Designing an antibody against a bacterial monooxygenase

The target is a bacterial antibiotic biosynthesis monooxygenase, and the binder is an antibody Fv. The site is a mostly helical surface, bordered by strand and loop residues, that mixes charged and hydrophobic side chains.

Target sequence: MSKTALYVRLEAKPEKAKEVEEFLKNALPLVLAESETITWYALKFTDTAFGIFDSFSSEDGRNSHLKGKVADALFAVADDLLAEQPVIIPVDLLASKIGAESEVAGAQSVNTKKYGLRFIDGL

Starting design: VH: QVQLVQSGAEVKKPGSSVKVSCKASGGTLTDHFVHWVRQAPGQGLEWIGRILAKYGTTNYNQKFKGRATITADKSTSTAYMELSSLRSEDTAVYYCARSSERSVRSIAYWGQGTLVTVSS VL: QIQLTQSPSSLSASVGDRVTITCSASSSIFFMYWYQQKPGKAPKAWIYYTDDLASGVPSRFSGSGSGTDYTLTISSLQPEDFATYYCQQSDEYPLTFGGGTKVEIK

Here is the predicted structure of the unmutated complex.
């Protein structure tokens, strides 16, 4: 049971935001070579705020990723591209779902009282 | 095998400047961090700063901000560190060091060191 | 900036002894790096990434730790291990070193 993950926050220099986005897209082939990295998501929050969320088979897998080519490349370009040092946060993965893409809208219309679920309206 | 050869020892007066050179052979500096680290007599290691020659980007220990200038010349595979407004407490061996082939985050190859003595 | 506190500052031990050097960081880091320095010589990279020995480093050396607490261990001290050992972090700038641990052979 995997409990290990990372959250990485990347604040781009405004004039370098496009380069940060391209760095993240171009990192995917390096990540695909990492057998212990189970999930990896490159995230864009705003025009200048980016992130990475990833999960690993074990702490050893997380350490291998942190030693890996993606991390090394990030540190090599950080001063050129980023307004501040990367923030790298080890995260305990409390729950996860990796489902098929066929989570149909009809499933969302199922009576939630039947399943004992409660939703917060207005969010 | 990468070798880093530094310029010779220097004796300086307070208030002057020193510029130490660091030439690489058997490899390049271009894609690597070149660090400068000093060691006062009988003391530990102190990081001054570093340069990534490919982009010319630098990062300095705030302790040396305004006094240290790190540069690199890619065509000669040589890095330089200049320290201005010298004081007696700047007396130290100054090392250049290049990042490893394994990672830009690690320091692997060290020059022989340059003794800088600051005395009145 | 991240301060590294090495302990002890010096030690004296006999050939064959197990030696442990500690390095504590002021905030959590992912990896510790270790260097060996002999008198009059430049430092040598010794351990990368907490527990990966540099090329040519004898297997009697090991590194361990996580978070704020890291160690370098010599399982059976040899005469050639007389040196000062420094820890170092690269998690954030400025890069910082521990104060060093001088290992002397009795």
């Amino acid at each position: 049971m995997s409990k290990t993950a990372l959250y990485v926050r990347l604040e781009a220099k405004p004039e370098k935001a496009k380069e940060v986005e391209e760095f993240l897209k171009n990192a995917l082939p390096l990540v695909l070579a990492e057998s212990e990295t189970i999930t990896w998501y490159a995230l864009k929050f705003t025009d200048t705020a980016f992130g990475i969320f990833d999960s690993f088979s074990s702490e050893d897998g997380r350490n291998s990723h942190l030693k890996g080519k993606v991390a090394d490349a990030l540190f090599a370009v950080a001063d050129d591209l980023l307004a501040e040092q990367p923030v790298i946060i080890p995260v305990d993965l409390l729950a996860s779902k990796i489902g098929a893409e066929s989570e149909v809208a009809g499933a969302q219309s199922v009576n939630t009282k039947k399943y004992g679920l409660r939703f917060i309206d207005g969010l | 095998q990468v070798q880093l050869v530094q310029s010779g020892a220097e004796v300086k007066k307070p208030g002057s400047s020193v510029k130490v050179s660091c030439k690489a052979s058997g490899g390049t500096l271009t894609d690597h961090f070149v660090h400068w680290v000093r060691q006062a007599p009988g003391q530990g290691l102190e990081w001054i700063g570093r340069i990534l020659a490919k982009y010319g980007t630098t990062n300095y220990n705030q302790k040396f901000k305004g006094r240290a200038t790190i540069t690199a010349d890619k065509s000669t595979s040589t890095a330089y560190m200049e320290l201005s407004s010298l004081r007696s407490e700047d007396t130290a061996v100054y090392y250049c060091a290049r990042s490893s082939e394994r990672s830009v985050r690690s320091i692997a190859y060290w020059g022989q060191g340059t003794l800088v003595t600051v005395s009145s | 900036q991240i301060q590294l506190t090495q302990s002890p500052s010096s030690l004296s031990a006999s050939v064959g002894d197990r030696v442990t050097i500690t390095c504590s960081a002021s905030s959590s880091i992912f990896f510790m790096y270790w260097y060996q320095q002999k008198p009059g010589k430049a430092p040598k990279a010794w351990i990368y990434y907490t527990d990966d020995l540099a090329s040519g480093v004898p297997s009697r050396f090991s590194g361990s730790g996580s978070g704020t607490d890291y160690t370098l261990t010599i399982s059976s001290l040899q005469p050639e291990d007389f040196a000062t050992y420094y820890c170092q972090q690269s998690d954030e700038y400025p890069l910082t070193f521990g104060g060093g641990t001088k290992v002397e052979i009795k």

All structures and outcomes here are computed, not measured. Numbering is sequential along each chain, and antibody residues are marked VH or VL.

At the start, VH R105 in CDR-H3 forms a salt bridge with target D72, while VH R50 in CDR-H2 pairs with target D79. In CDR-L1, VL F30 and F31 lie against target L66, and CDR-L2 gathers around target K67. Each candidate is built on the running best, initially this design.

Upon mutations VH F33I, VL F30M and VL Y49D, the complex is predicted to form far less readily. The original rings rest on target A76, the hydrophobic patch of target L6, L66, I88 and P90, and target K67, respectively. The variant cannot be placed reliably, and no single mutation can be blamed.

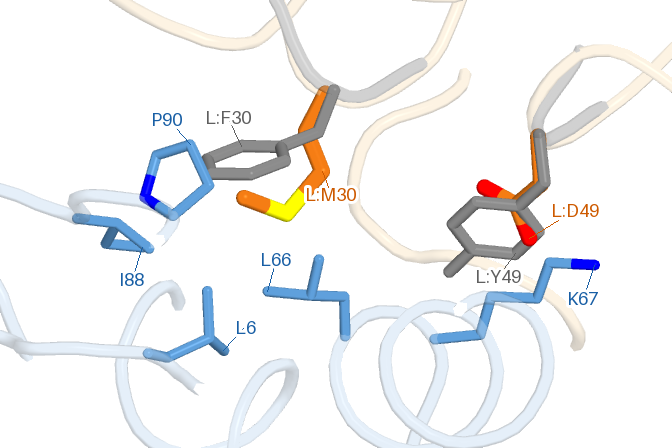
VL F30M and Y49D are laid onto the earlier pose near target L6, L66, K67, I88 and P90, with old side chains gray, new ones orange and target residues blue. These views use one predicted model apiece and draw its polar contacts as dashes; the text counts only contacts that most of the models share.

Taken alone, VH R105Y is expected to bind far less tightly than the running best. Besides pairing with target D72, arginine hydrogen-bonds to the backbone of target L66 and lies along A71 and F75. Tyrosine yields no dependable pose, plausibly because it lacks that combination of charge and flexible reach.

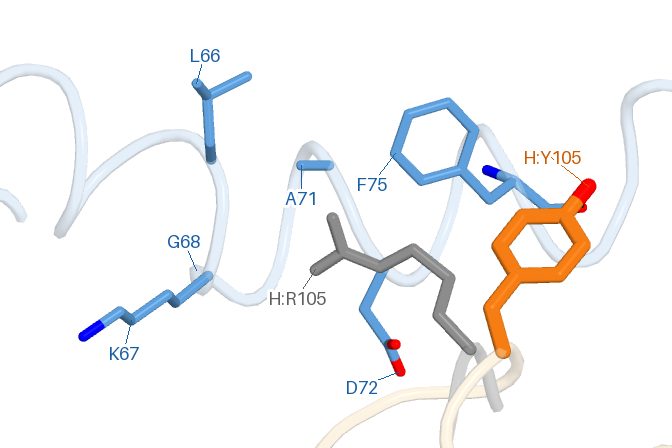
VH R105Y is shown with target L66, A71, D72 and F75.

With VH T58M and VL F30T, the modelled interaction is essentially unaffected. VH T58 only grazes the target to begin with. VL T30 retains just target L66 from the hydrophobic patch, while target D79 trades its salt bridge with VH R50 for contacts with VH T57 and VL Y93. That rearrangement may offset the lost ring. Neither mutation is kept.

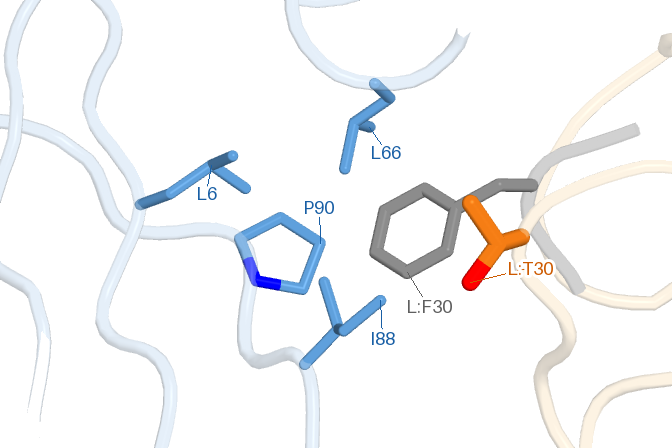
VL F30T is shown with target L6, L66, I88 and P90.

Upon VH T58R, VL F31Y and VL D52S, the predicted complex forms far less readily. Beforehand, VL F31 sits against target N63, L66 and K67, and VL D52 pairs with that lysine. A crowded hydroxyl, a lost charge or the added arginine could each hurt, but the new pose is too uncertain to tell.

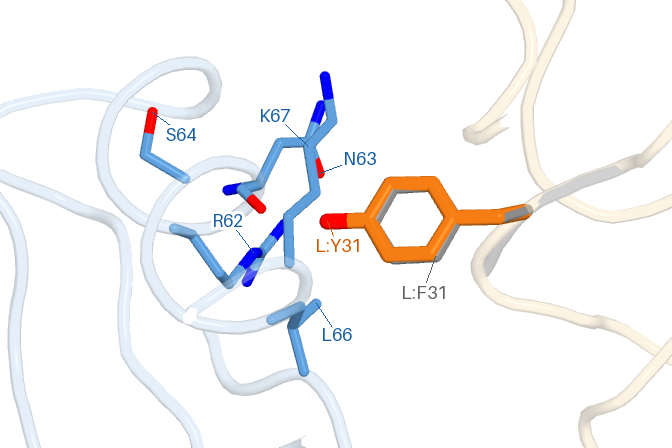
VL F31Y is laid onto the earlier pose near target N63, L66 and K67.

By itself, VH F33I in CDR-H1 is predicted to loosen binding. Isoleucine contacts target F75 instead of A76, while VH V104 loses target A76 and VL Y93 loses target Q85. The flat ring may help seat the wider interface.

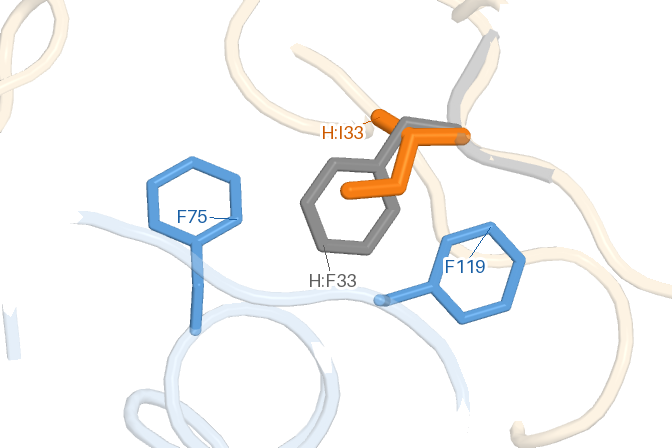
VH F33I is shown with target F75 and F119, with the old binder laid onto the new pose.

With VH R50T and T57V, the computed interaction suffers. The short, neutral VH T50 cannot bridge to target D79, and VH V57 gives up target D80 and merely brushes A76. This acidic stretch seems to prefer charged or polar partners, though the mutations are not separated.

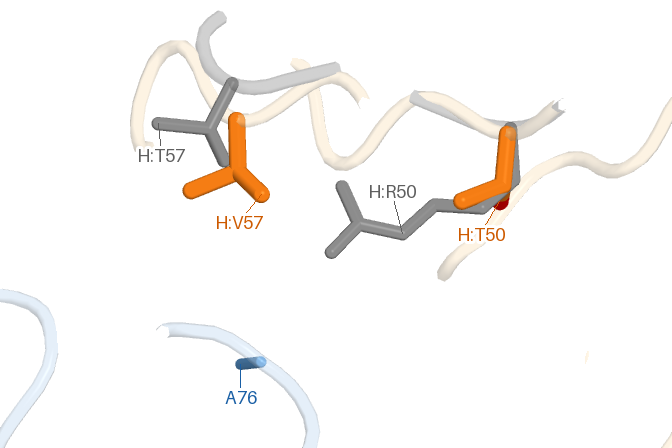
VH T57V and R50T are shown with target A76, with the old binder laid onto the new pose.

Upon VL S90Y and E92I in CDR-L3, the complex is predicted to form more readily, and this becomes the running best. Before and after, VL position 90 has no consistent contact and position 92 only skims target Q85. VH T57 picks up target D79, but the contacts do not really explain the gain.

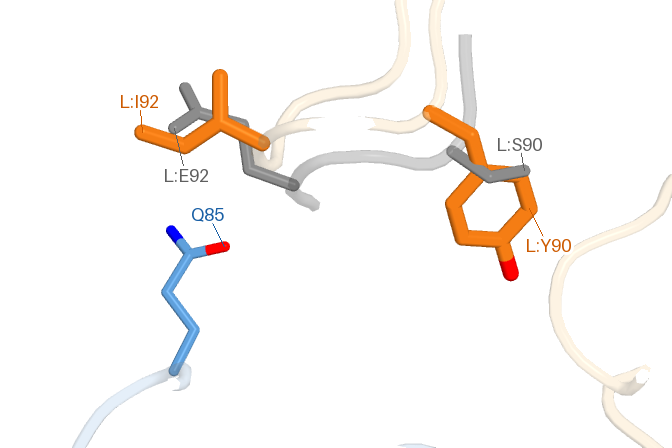
VL E92I and S90Y are shown with target Q85.

The candidate with VH N59F, VH S106I and VL Y93R is expected to bind more tightly, and all three mutations carry forward. VL R93 preserves the packing and backbone hydrogen bond with target Q85 and adds a salt bridge to target D79. VH F33 and VL Y90 also settle against target F75. Since VH F59 hardly reaches the target and VH I106 makes no lasting contact, the new charge pair is a likely contributor, though it is not isolated.

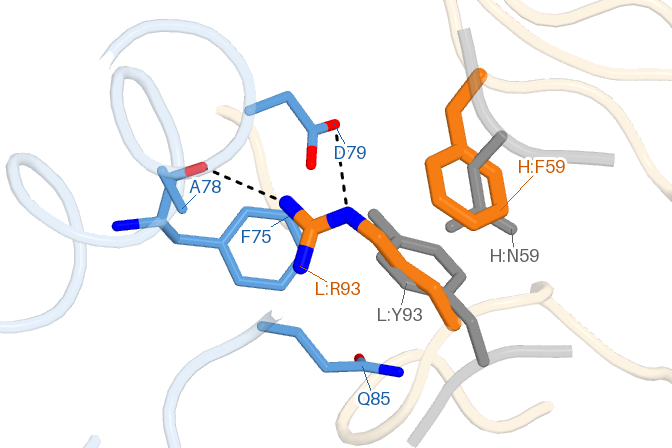
VL Y93R and VH N59F are shown with target F75, A78, D79 and Q85.

With VH R50G, VH S103E and VL Y90D, the modelled interaction suffers badly. Glycine removes a salt bridge to target D79, glutamate replaces a hydrogen bond to target D72 with a nearby like charge, and aspartate abandons target F75. Together they make the binder more negative, probably a poor match for these target acids.

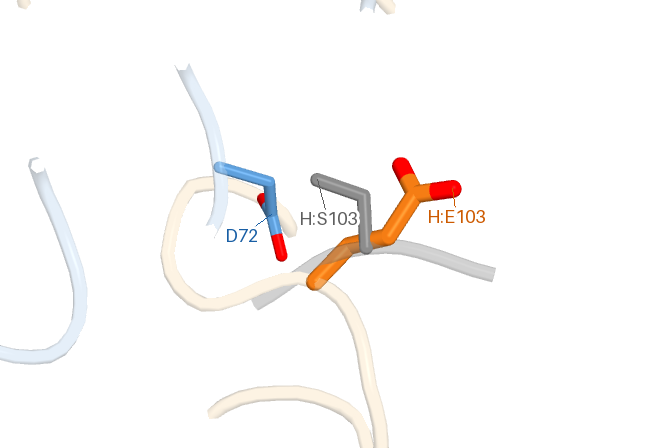
VH S103E is shown with target D72.

Upon VH F33A and VL R93Y, the predicted complex forms far less readily. Alanine falls short of target F75, while tyrosine loses the salt bridge to target D79 and keeps only the backbone hydrogen bond to Q85. Both losses may matter, in line with the earlier candidates at these positions.

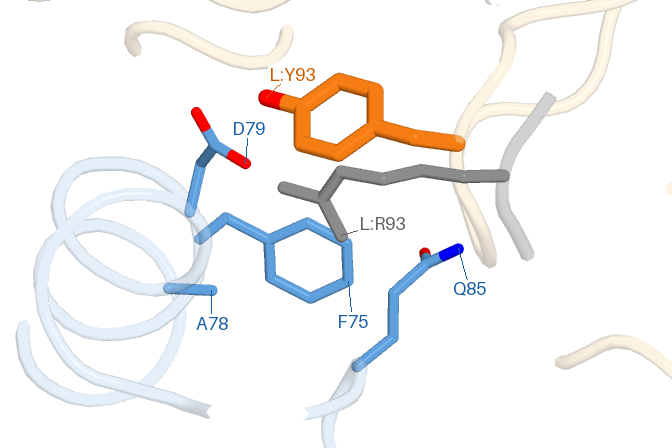
VL R93Y is shown with target F75, A78, D79 and Q85.

Taken alone, VL I92Q is predicted to tighten binding, and it joins the running best. Glutamine rests against target Q85, which isoleucine scarcely reaches, suggesting that a longer, polar side chain suits this loop. Elsewhere, VH V104 regains target D72, while VH F33 slips off target F75.

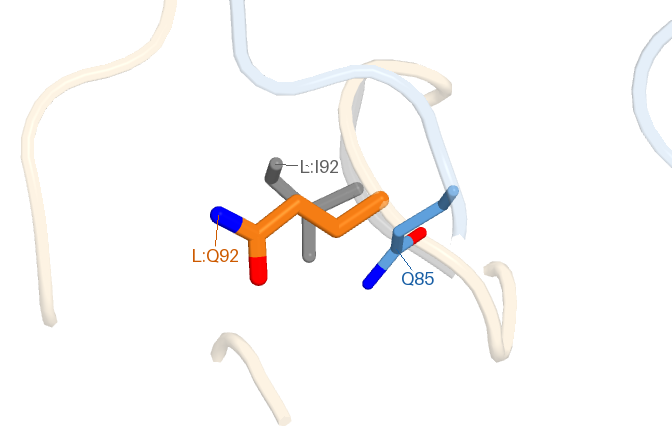
VL I92Q is shown with target Q85.

With VL Y90S and Q92E, the computed interaction is about the same, so the running best stands. Glutamate still lies against target Q85. Serine gives up most of the contact with target F75, while VH V104 swaps packing on target D72 for a backbone hydrogen bond. The tyrosine appears dispensable in this setting.

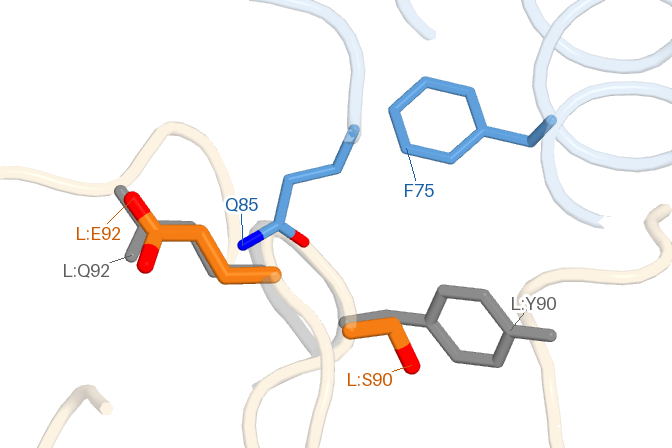
VL Q92E and Y90S are shown with target F75 and Q85.

Upon VL D51G and D52E, the complex is expected to form less readily. VL E52 maintains its salt bridge to target K67, but VL G51 has no side chain to offer. That lost pairing is the simplest explanation, although VL Q92 also parts from target Q85.

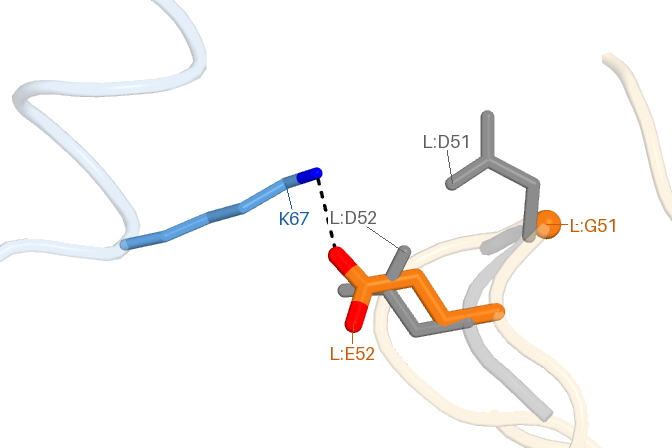
VL D52E and D51G are shown with target K67.

On its own, VH Y55R in CDR-H2 is predicted to bind about as tightly as the running best, and is not kept. Like tyrosine, arginine leans on target D80. It adds salt bridges to target E19 and D80 but approaches the positive K16, so repulsion and the cost of shedding water may cancel the benefit.

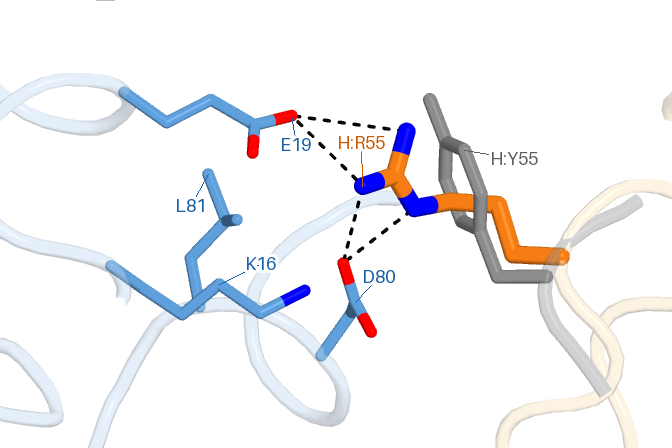
VH Y55R is shown with target K16, E19, D80 and L81.

With VH E101D, R102L and V104P, the modelled interaction suffers. The first two positions have little or no target contact either way. Valine covers target D72, F75 and A76, whereas proline misses A76. Proline also constrains the backbone and lacks an amide hydrogen, though any of these mutations could reshape CDR-H3.

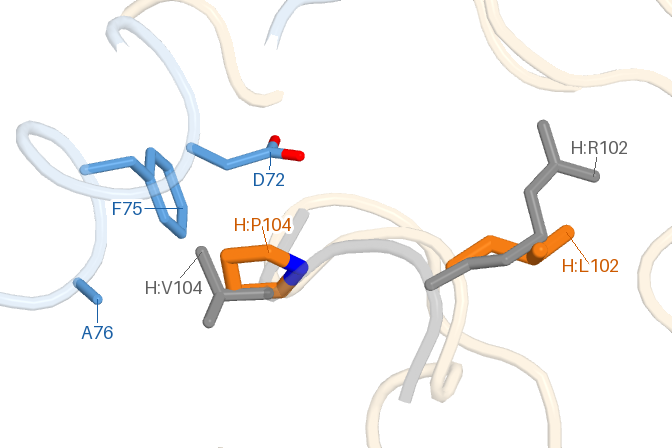
VH V104P and R102L are shown with target D72, F75 and A76.

Upon VL Q92E alone, the predicted complex forms about as readily, and glutamine stays. Either side chain rests against target Q85, suggesting that their shared shape and polarity matter more than charge.

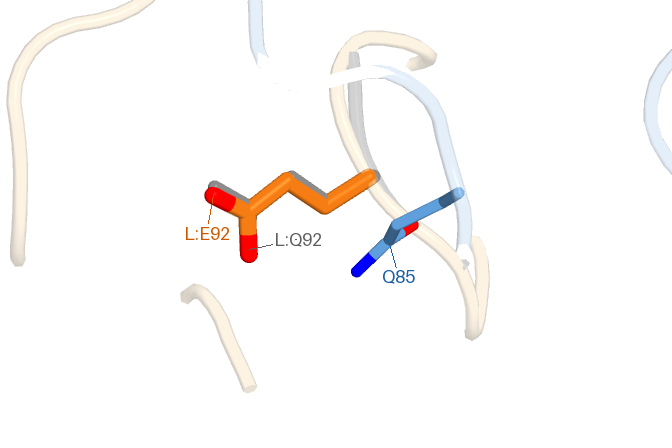
VL Q92E is shown with target Q85.

The best design overall carries VH N59F and S106I with VL S90Y, E92Q and Y93R. Its predicted binding is far better than that of the start, and its interface is modelled with confidence.

Final design: VH: QVQLVQSGAEVKKPGSSVKVSCKASGGTLTDHFVHWVRQAPGQGLEWIGRILAKYGTTFYNQKFKGRATITADKSTSTAYMELSSLRSEDTAVYYCARSSERSVRIIAYWGQGTLVTVSS VL: QIQLTQSPSSLSASVGDRVTITCSASSSIFFMYWYQQKPGKAPKAWIYYTDDLASGVPSRFSGSGSGTDYTLTISSLQPEDFATYYCQQYDQRPLTFGGGTKVEIK

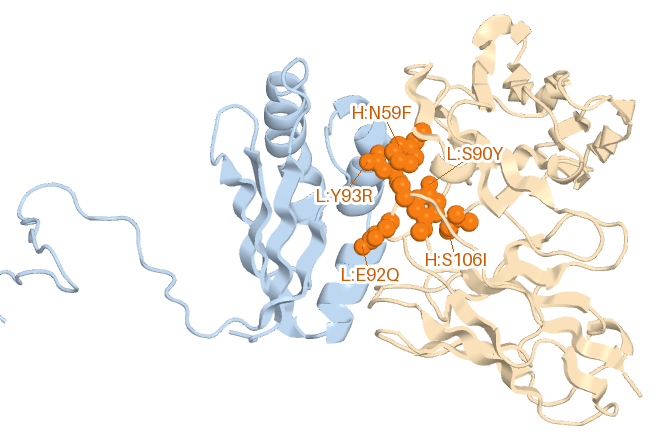
The whole final complex has the target in pale blue, the binder in pale orange and the side chains that differ from the start as orange spheres.

The predictions favor a binder that complements the target's charges. On the acidic side, that means arginine at VH 105 and a small hydrogen-bonding residue at VH 103 for target D72, with arginines at VH 50 and VL 93 for target D79. Target K67 calls for acids at VL 51 and 52, flanked in the best design by aromatic rings at VL 31 and 49.

They also favor phenylalanine at VH 33 and valine at VH 104 around target F75 and A76, and glutamine or glutamate at VL 92 beside target Q85. VL 30, VL 90 and VH 55 appear more forgiving. The clearest things to avoid are tyrosine at VH 105 and a smaller side chain at VH 33. The combined mutations also argue against an acid facing target D72, proline at VH 104, and stripping charged partners from target K67 or D79.